A tryptophan on a helix of the target, the chi subunit of DNA polymerase III from Sphingomonadales, marks the site examined here. Acidic and polar residues flank it, and neighboring loops present a phenylalanine and several histidines.

Target sequence: MRVGFYLSATQPVERVLPQVARAAVRAGQRMLVVGDTPLLARLDQALWDSAPDAFLAHGDAAHPHAARQPILLSAECRAPNGAQLLALADGQWRDDALAFERALLFFDEGGRDASRALWRDLKRREGVMLEFHEHDGTRWNSRS

The starting design, a 63-residue minibinder that meets the site with two helices: SEEMEYYELVGWQMQEHLGKLEAKLAALEKAKGKDSPESKKLKAYTDSFRKQYKNFKKKYLGQ

In silico complex, binder last:
């Protein structure tokens, strides 16, 4: 499995996560986005407000139509849409993420130390590949 | 087709979201008046979303 560390720098995650979600949907991938309720509300609004020429269909994982959605928002690492791409939008690692093909950990400057500690722990695991990305204010850039 | 079912799901979601926006706008206009900065802002957003929904229906749902 792959774990990407996505440093949002000075941007709130809801300003920069929709770029990654749009790329995933364009690639034919499904996504699960995990965070707490206030953050999920901000992410829901940001996905509605993303670029006017690209609708990012999304929904709550508890909704009856969740299985058909390309992007799900949830407090839990359970993907009823079959998503194999997990976005941990709140910088909090969850071991359930290891069930996914790819996990994206979004964190800000305040989360750097916790993310370094997690990086060291995951680096010791067999079958885990790590990537690092940083948002420059406009785009995500690979720093691996 | 599965593609048409997907666009119908998106259309249903856009309609639900527009309904929520219109309800929020009506409540805000009642509370603060149509000319308040908050009401004008929400109206502009709601009008823009309604136009996007209309265009989506034409392009993808044959409406």
């Amino acid at each position: 499995m792959r774990v990407g560390f996505y440093l949002s720098a000075t941007q709130p995650v809801e300003r920069v996560l929709p770029q990654v979600a749009r790329a995933a949907v364009r690639a034919g991938q499904r996504m699960l986005v995990v965070g707490d309720t206030p953050l999920l509300a901000r992410l829901d609004q940001a996905l509605w407000d993303s670029a006017p020429d690209a609708f990012l269909a999304h929904g709550d994982a508890a909704h009856p139509h969740a299985a058909r959605q390309p992007i799900l928002l949830s407090a839990e690492c359970r993907a009823p849409n079959g998503a194999q791409l997990l976005a941990l939008a709140d910088g909090q690692w969850r071991d359930d993420a290891l069930a996914f093909e790819r996990a994206l950990l979004f964190f800000d400057e305040g989360g750097r130390d916790a993310s370094r500690a997690l990086w060291r722990d995951l680096k010791r695991r067999e079958g885990v590949m790590l990537e690092f990305h940083e948002h420059d204010g406009t785009r995500w850039n690979s720093r691996s | 087709s599965e593609e048409m079912e997907y666009y119908e799901l998106v259309g249903w979601q856009m309609q639900e979201h527009l309904g929520k926006l219109e309800a929020k706008l009506a409540a805000l206009e009642k509370a603060k008046g149509k000319d308040s900065p908050e009401s004008k802002k929400l109206k502009a957003y709601t009008d823009s979303f309604r136009k996007q929904y209309k265009n989506f229906k034409k392009k993808y749902l044959g409406q």

All structures and outcomes below are computed predictions, and none has been tested in the laboratory. Every substitution is in the binder, and each candidate is built from and compared with the incumbent, the best design so far.

The first candidate combines W12A and H17F in helix 1 and ranks worse. In the starting design, binder W12 rests against target H63 and H65, and binder H17 against target W48. The candidate has no reliable placement on the target, and the effects of its two substitutions cannot be separated.

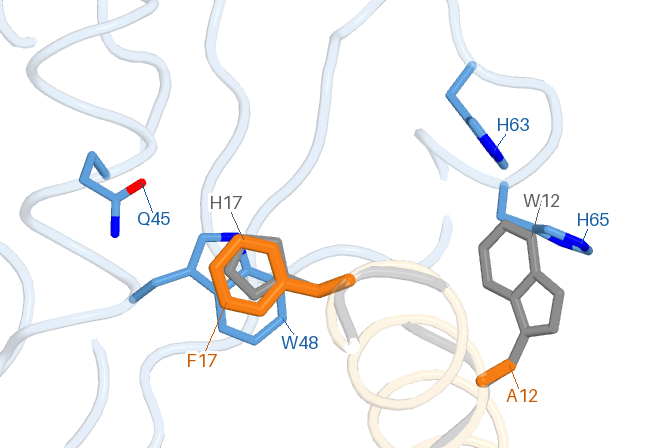
W12A and H17F overlaid on the incumbent's pose near target Q45, W48, H63 and H65, with old side chains gray, new ones orange and target residues blue. The close-ups each come from a single predicted structure, whose polar contacts are dashed; the discussion ignores those that don't recur across predictions.

M14W, also in helix 1, leaves the ranking about unchanged. The methionine touches target W48 and F55, whereas the tryptophan keeps only W48, and binder Q52 loses its contact with F55. The extra bulk appears to offer no advantage, and methionine stays.

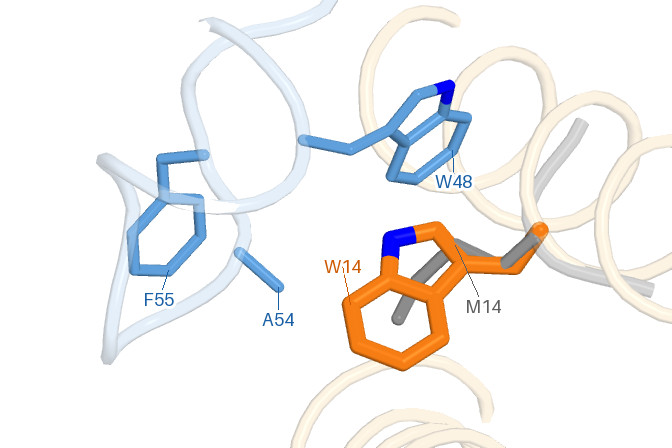
M14W beside target W48, A54 and F55.

Q13D is predicted to stabilize the complex greatly. Like the glutamine, this helix 1 aspartate hydrogen-bonds to target Q69 and the backbone of target H58, but it also lies against W48. Elsewhere, binder Y6 gains a hydrogen bond to the target A57 backbone, binder E16 gains one to target H63, and binder V10 meets target F55, which binder Q52 no longer engages. A shorter, charged acceptor may let the helix seat more closely. This candidate becomes the incumbent.

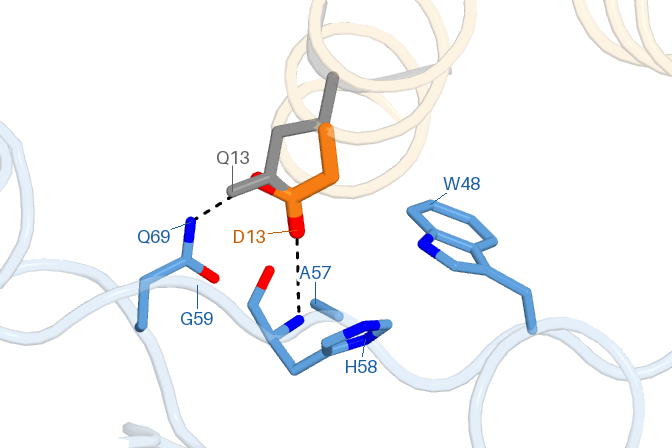
Q13D among target W48, A57, H58 and Q69.

At the same position, D13S ranks worse. Serine retains the contact with target W48 and the hydrogen bond to Q69 but loses the bond to the H58 backbone. Its small hydroxyl probably cannot bridge these partners as the carboxylate does.

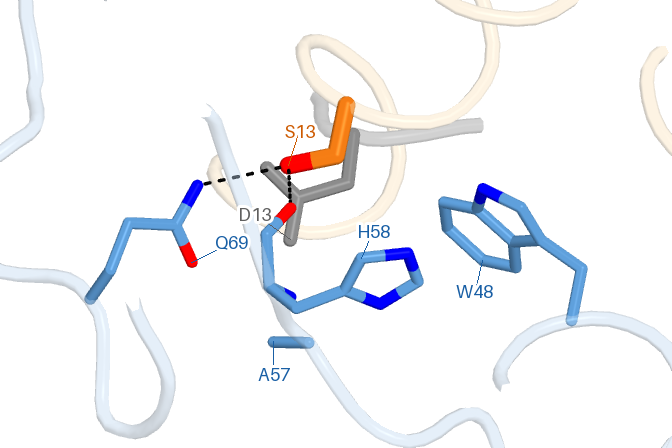
D13S with target W48, A57, H58 and Q69.

A turn earlier in the helix, V10S is predicted to destabilize the complex. Valine fits against target F55 and A57, which serine only grazes. This nonpolar patch seems better served by a branched hydrocarbon than by a small polar group.

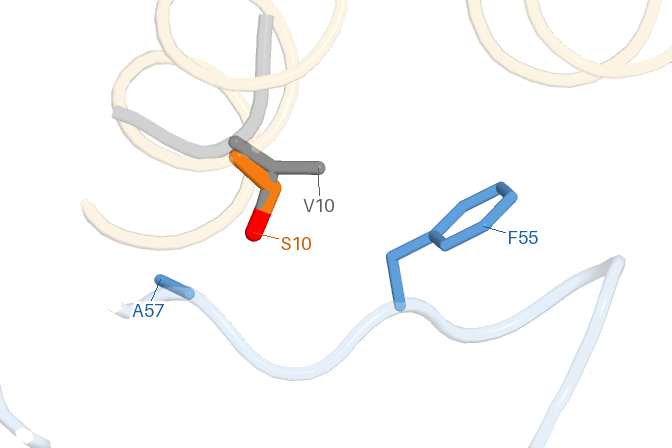
V10S next to target F55 and A57.

Pairing L9H with M14L gives a far worse ranking. In the incumbent, binder L9 lies along target A57, R68 and Q69, while binder M14 spans W48 and F55. No dependable bound arrangement emerges for the candidate. The polar histidine, the less flexible leucine or both could be responsible.

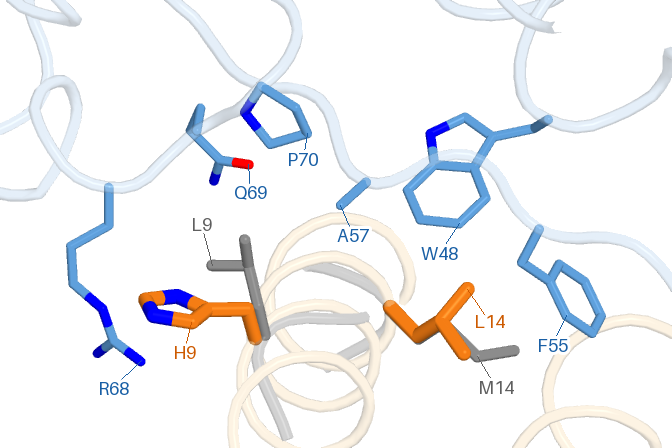
L9H and M14L overlaid on the incumbent's pose near target W48, F55, A57, R68 and Q69.

W12A, now on its own, ranks far worse. The incumbent's tryptophan leans on target H65, and with alanine the binder's position becomes uncertain. The broad indole ring likely anchors helix 1 on this loop in a way that a methyl group cannot.

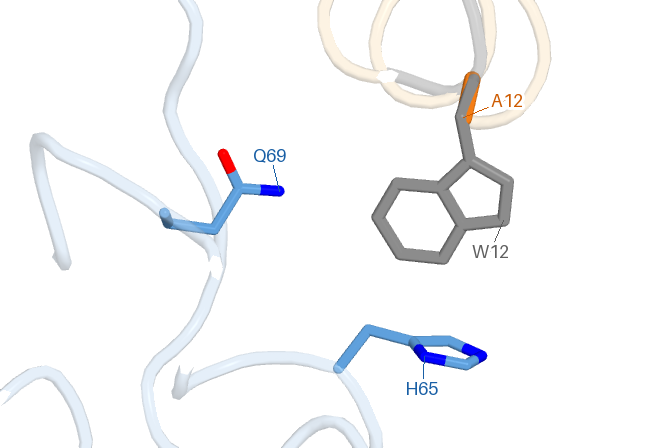
W12A overlaid on the incumbent's pose near target H65 and Q69.

Together, L9A and D13T are predicted to destabilize the complex severely. Alanine removes most of the side chain that meets target A57, R68 and Q69, and threonine replaces the carboxylate that links the H58 backbone to Q69. Either loss is a plausible cause, but the modelled complex is too uncertain to show which contacts survive.

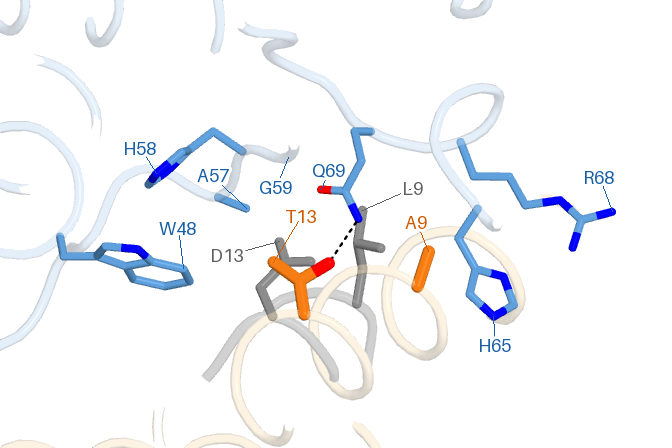
L9A and D13T with target W48, A57, H58, R68 and Q69.

In helix 2, the combination of Y45S and F49L ranks far worse. Binder Y45 hydrogen-bonds to target Q45 and D49 in the incumbent, and binder F49 abuts target W48. With both rings replaced, the binder finds no convincing placement, suggesting that at least one of them helps hold it against the target helix.

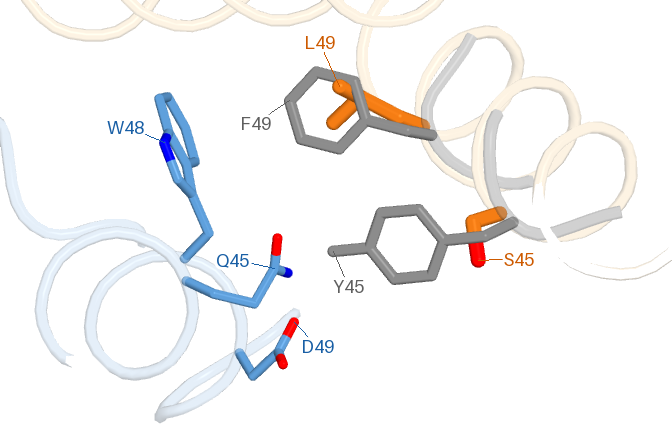
Y45S and F49L facing target Q45, W48 and D49.

D13E brings a large predicted destabilization. Glutamate touches target W48, H58 and Q69 and keeps the Q69 hydrogen bond, while binder L9 gains contact with target H65. The bond to the H58 backbone disappears, however, as it does with serine. Because the charge is unchanged, the reach and geometry of aspartate appear to be what matters.

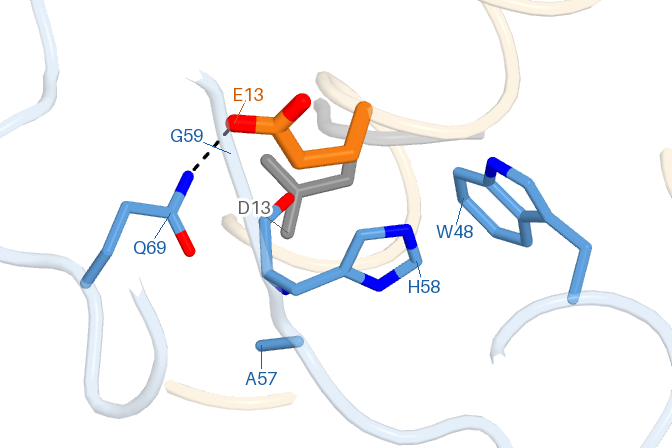
D13E among target W48, A57, H58 and Q69.

H17F alone ranks far better and is carried forward. Where histidine meets only target W48, phenylalanine also covers target D44 and Q45. Binder L9, V10 and D13 gain contacts with target H65, W48 and H58, respectively, although binder Y45 loses its hydrogen bond to target Q45. The larger, nonpolar ring probably buries this face of the target helix more fully. In hindsight, W12A is the likelier cause of the first candidate's result.

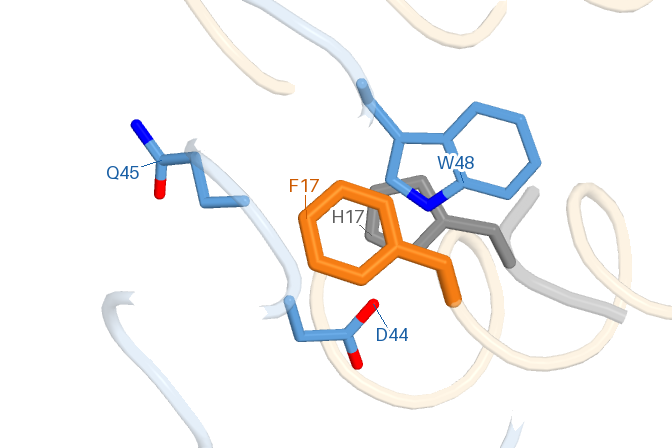
H17F against target D44, Q45 and W48.

The candidate carrying E16Y and Q52R is predicted to stabilize the complex and becomes the incumbent. On helix 1, tyrosine exchanges the glutamate's hydrogen bond to target H63 for one to D60, while lying against D60, H63 and P64. On helix 2, glutamine only skims target P52 and F55, whereas arginine rests on P52 and hydrogen-bonds to the backbone of target W48 and P52. Binder D13 also gains a hydrogen bond to target H63, and binder K20 a salt bridge to target D60, while binder L9 leaves H65. The wider polar network may explain the gain, but neither substitution can be credited individually.

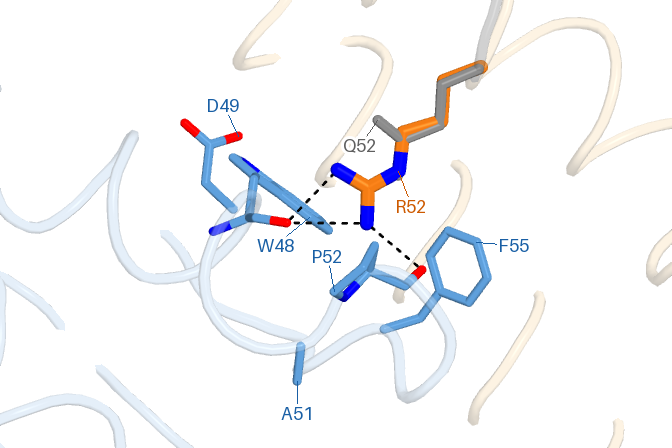
Q52R near target W48, D49, P52 and F55.

With F17L, the design ranks far worse. Leucine maintains contact with target W48 but gives up D44 and Q45. Hydrophobic character alone thus seems insufficient, and the flat, extended surface of phenylalanine probably fits better.

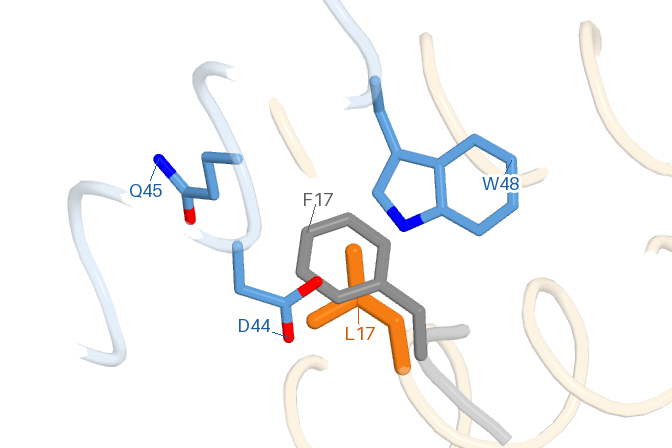
F17L beside target D44, Q45 and W48.

F56S, in helix 2, is predicted to destabilize the complex greatly. Binder F56 sits against target F55, which serine hardly reaches. No other contact change accompanies the substitution, pointing to the loss of this aromatic pairing as the likely cause.

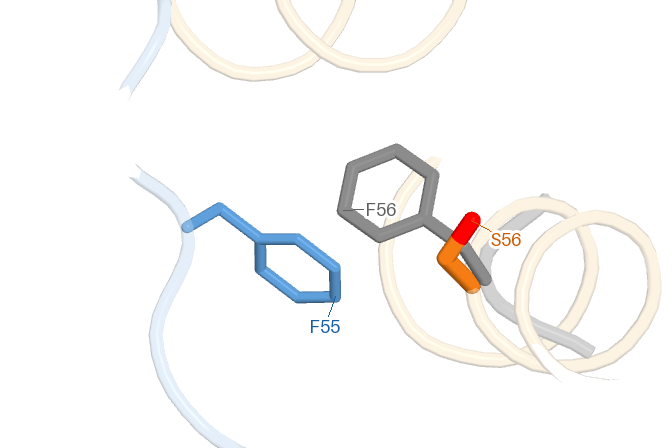
F56S opposite target F55.

Introducing Y6D and F17S together ranks worse. Binder Y6 touches target A57 and hydrogen-bonds to the backbone of F55 and A57, whereas aspartate forms a salt bridge with target R68. Serine at position 17 covers less of the target helix but touches W48 and hydrogen-bonds to D44 and W48. Binder M4 now meets target V25, and binder L9 loses Q69. Binder R52 trades its bond to the target P52 backbone for a salt bridge with target D49. These new interactions may partly compensate, which would explain a milder setback than with F17L, though the substitutions' separate effects are unknown.

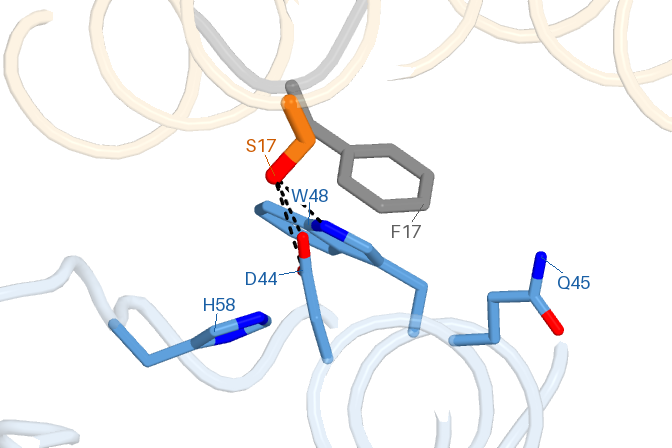
F17S with target D44, Q45, W48 and H58.

L9V with Y60P is predicted to destabilize the complex. The shorter valine only brushes target A57, R68, Q69 and P70, and proline does not sustain the contact that binder Y60 makes with target F55. Proline could also distort the end of helix 2, so either substitution may contribute.

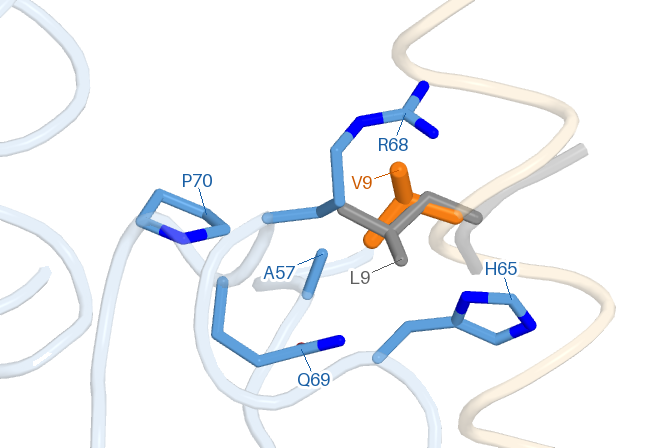
L9V near target A57, R68, Q69 and P70.

R52F ranks about level with the incumbent, so arginine is retained. Phenylalanine gives up the hydrogen bonds to the backbone of target W48 and P52 and instead lies against target P52 and F55. Nonpolar contact apparently offsets the lost polar bonds.

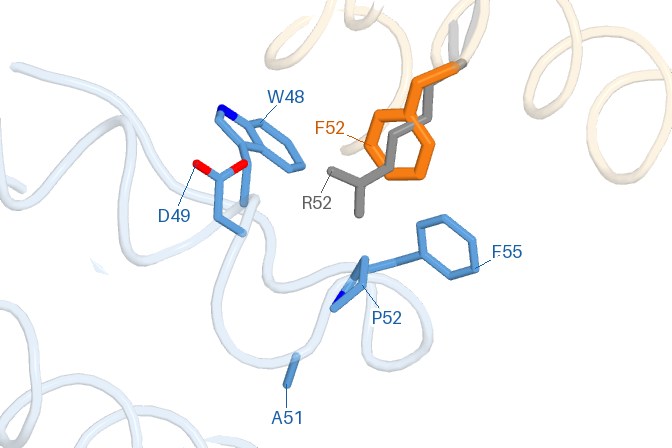
R52F beside target W48, D49, P52 and F55.

The best design overall carries Q13D, E16Y, H17F and Q52R. It ranks far better than the start, and its interface is predicted with confidence.

Final sequence: SEEMEYYELVGWDMQYFLGKLEAKLAALEKAKGKDSPESKKLKAYTDSFRKRYKNFKKKYLGQ

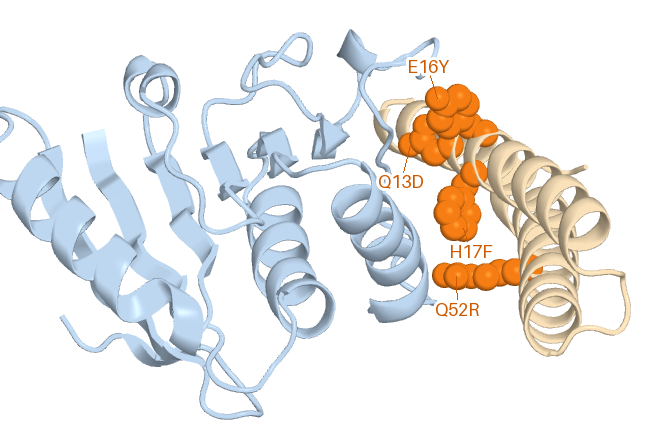
The whole final complex, with the target pale blue, the binder pale orange and the side chains that differ from the start as orange spheres.

The predictions favor a binder that surrounds target W48 and F55 with nonpolar side chains and places a short acidic group against the adjacent loop. On helix 1, that means aspartate at position 13, bonded to target H63, Q69 and the H58 backbone, and phenylalanine at 17, across target D44, Q45 and W48. Tryptophan at 12 and valine at 10 support this face, and phenylalanine at 56 covers target F55 from helix 2.

Support for binder Y6, L9, Y16, Y45, F49 and Y60 is less direct, since each changes only alongside another residue. Binder position 14 accepts methionine or tryptophan, and position 52 arginine or phenylalanine. The predictions disfavor serine or glutamate at 13, leucine at 17, serine at 10, and replacement of the aromatic rings at 12 and 56 with small side chains.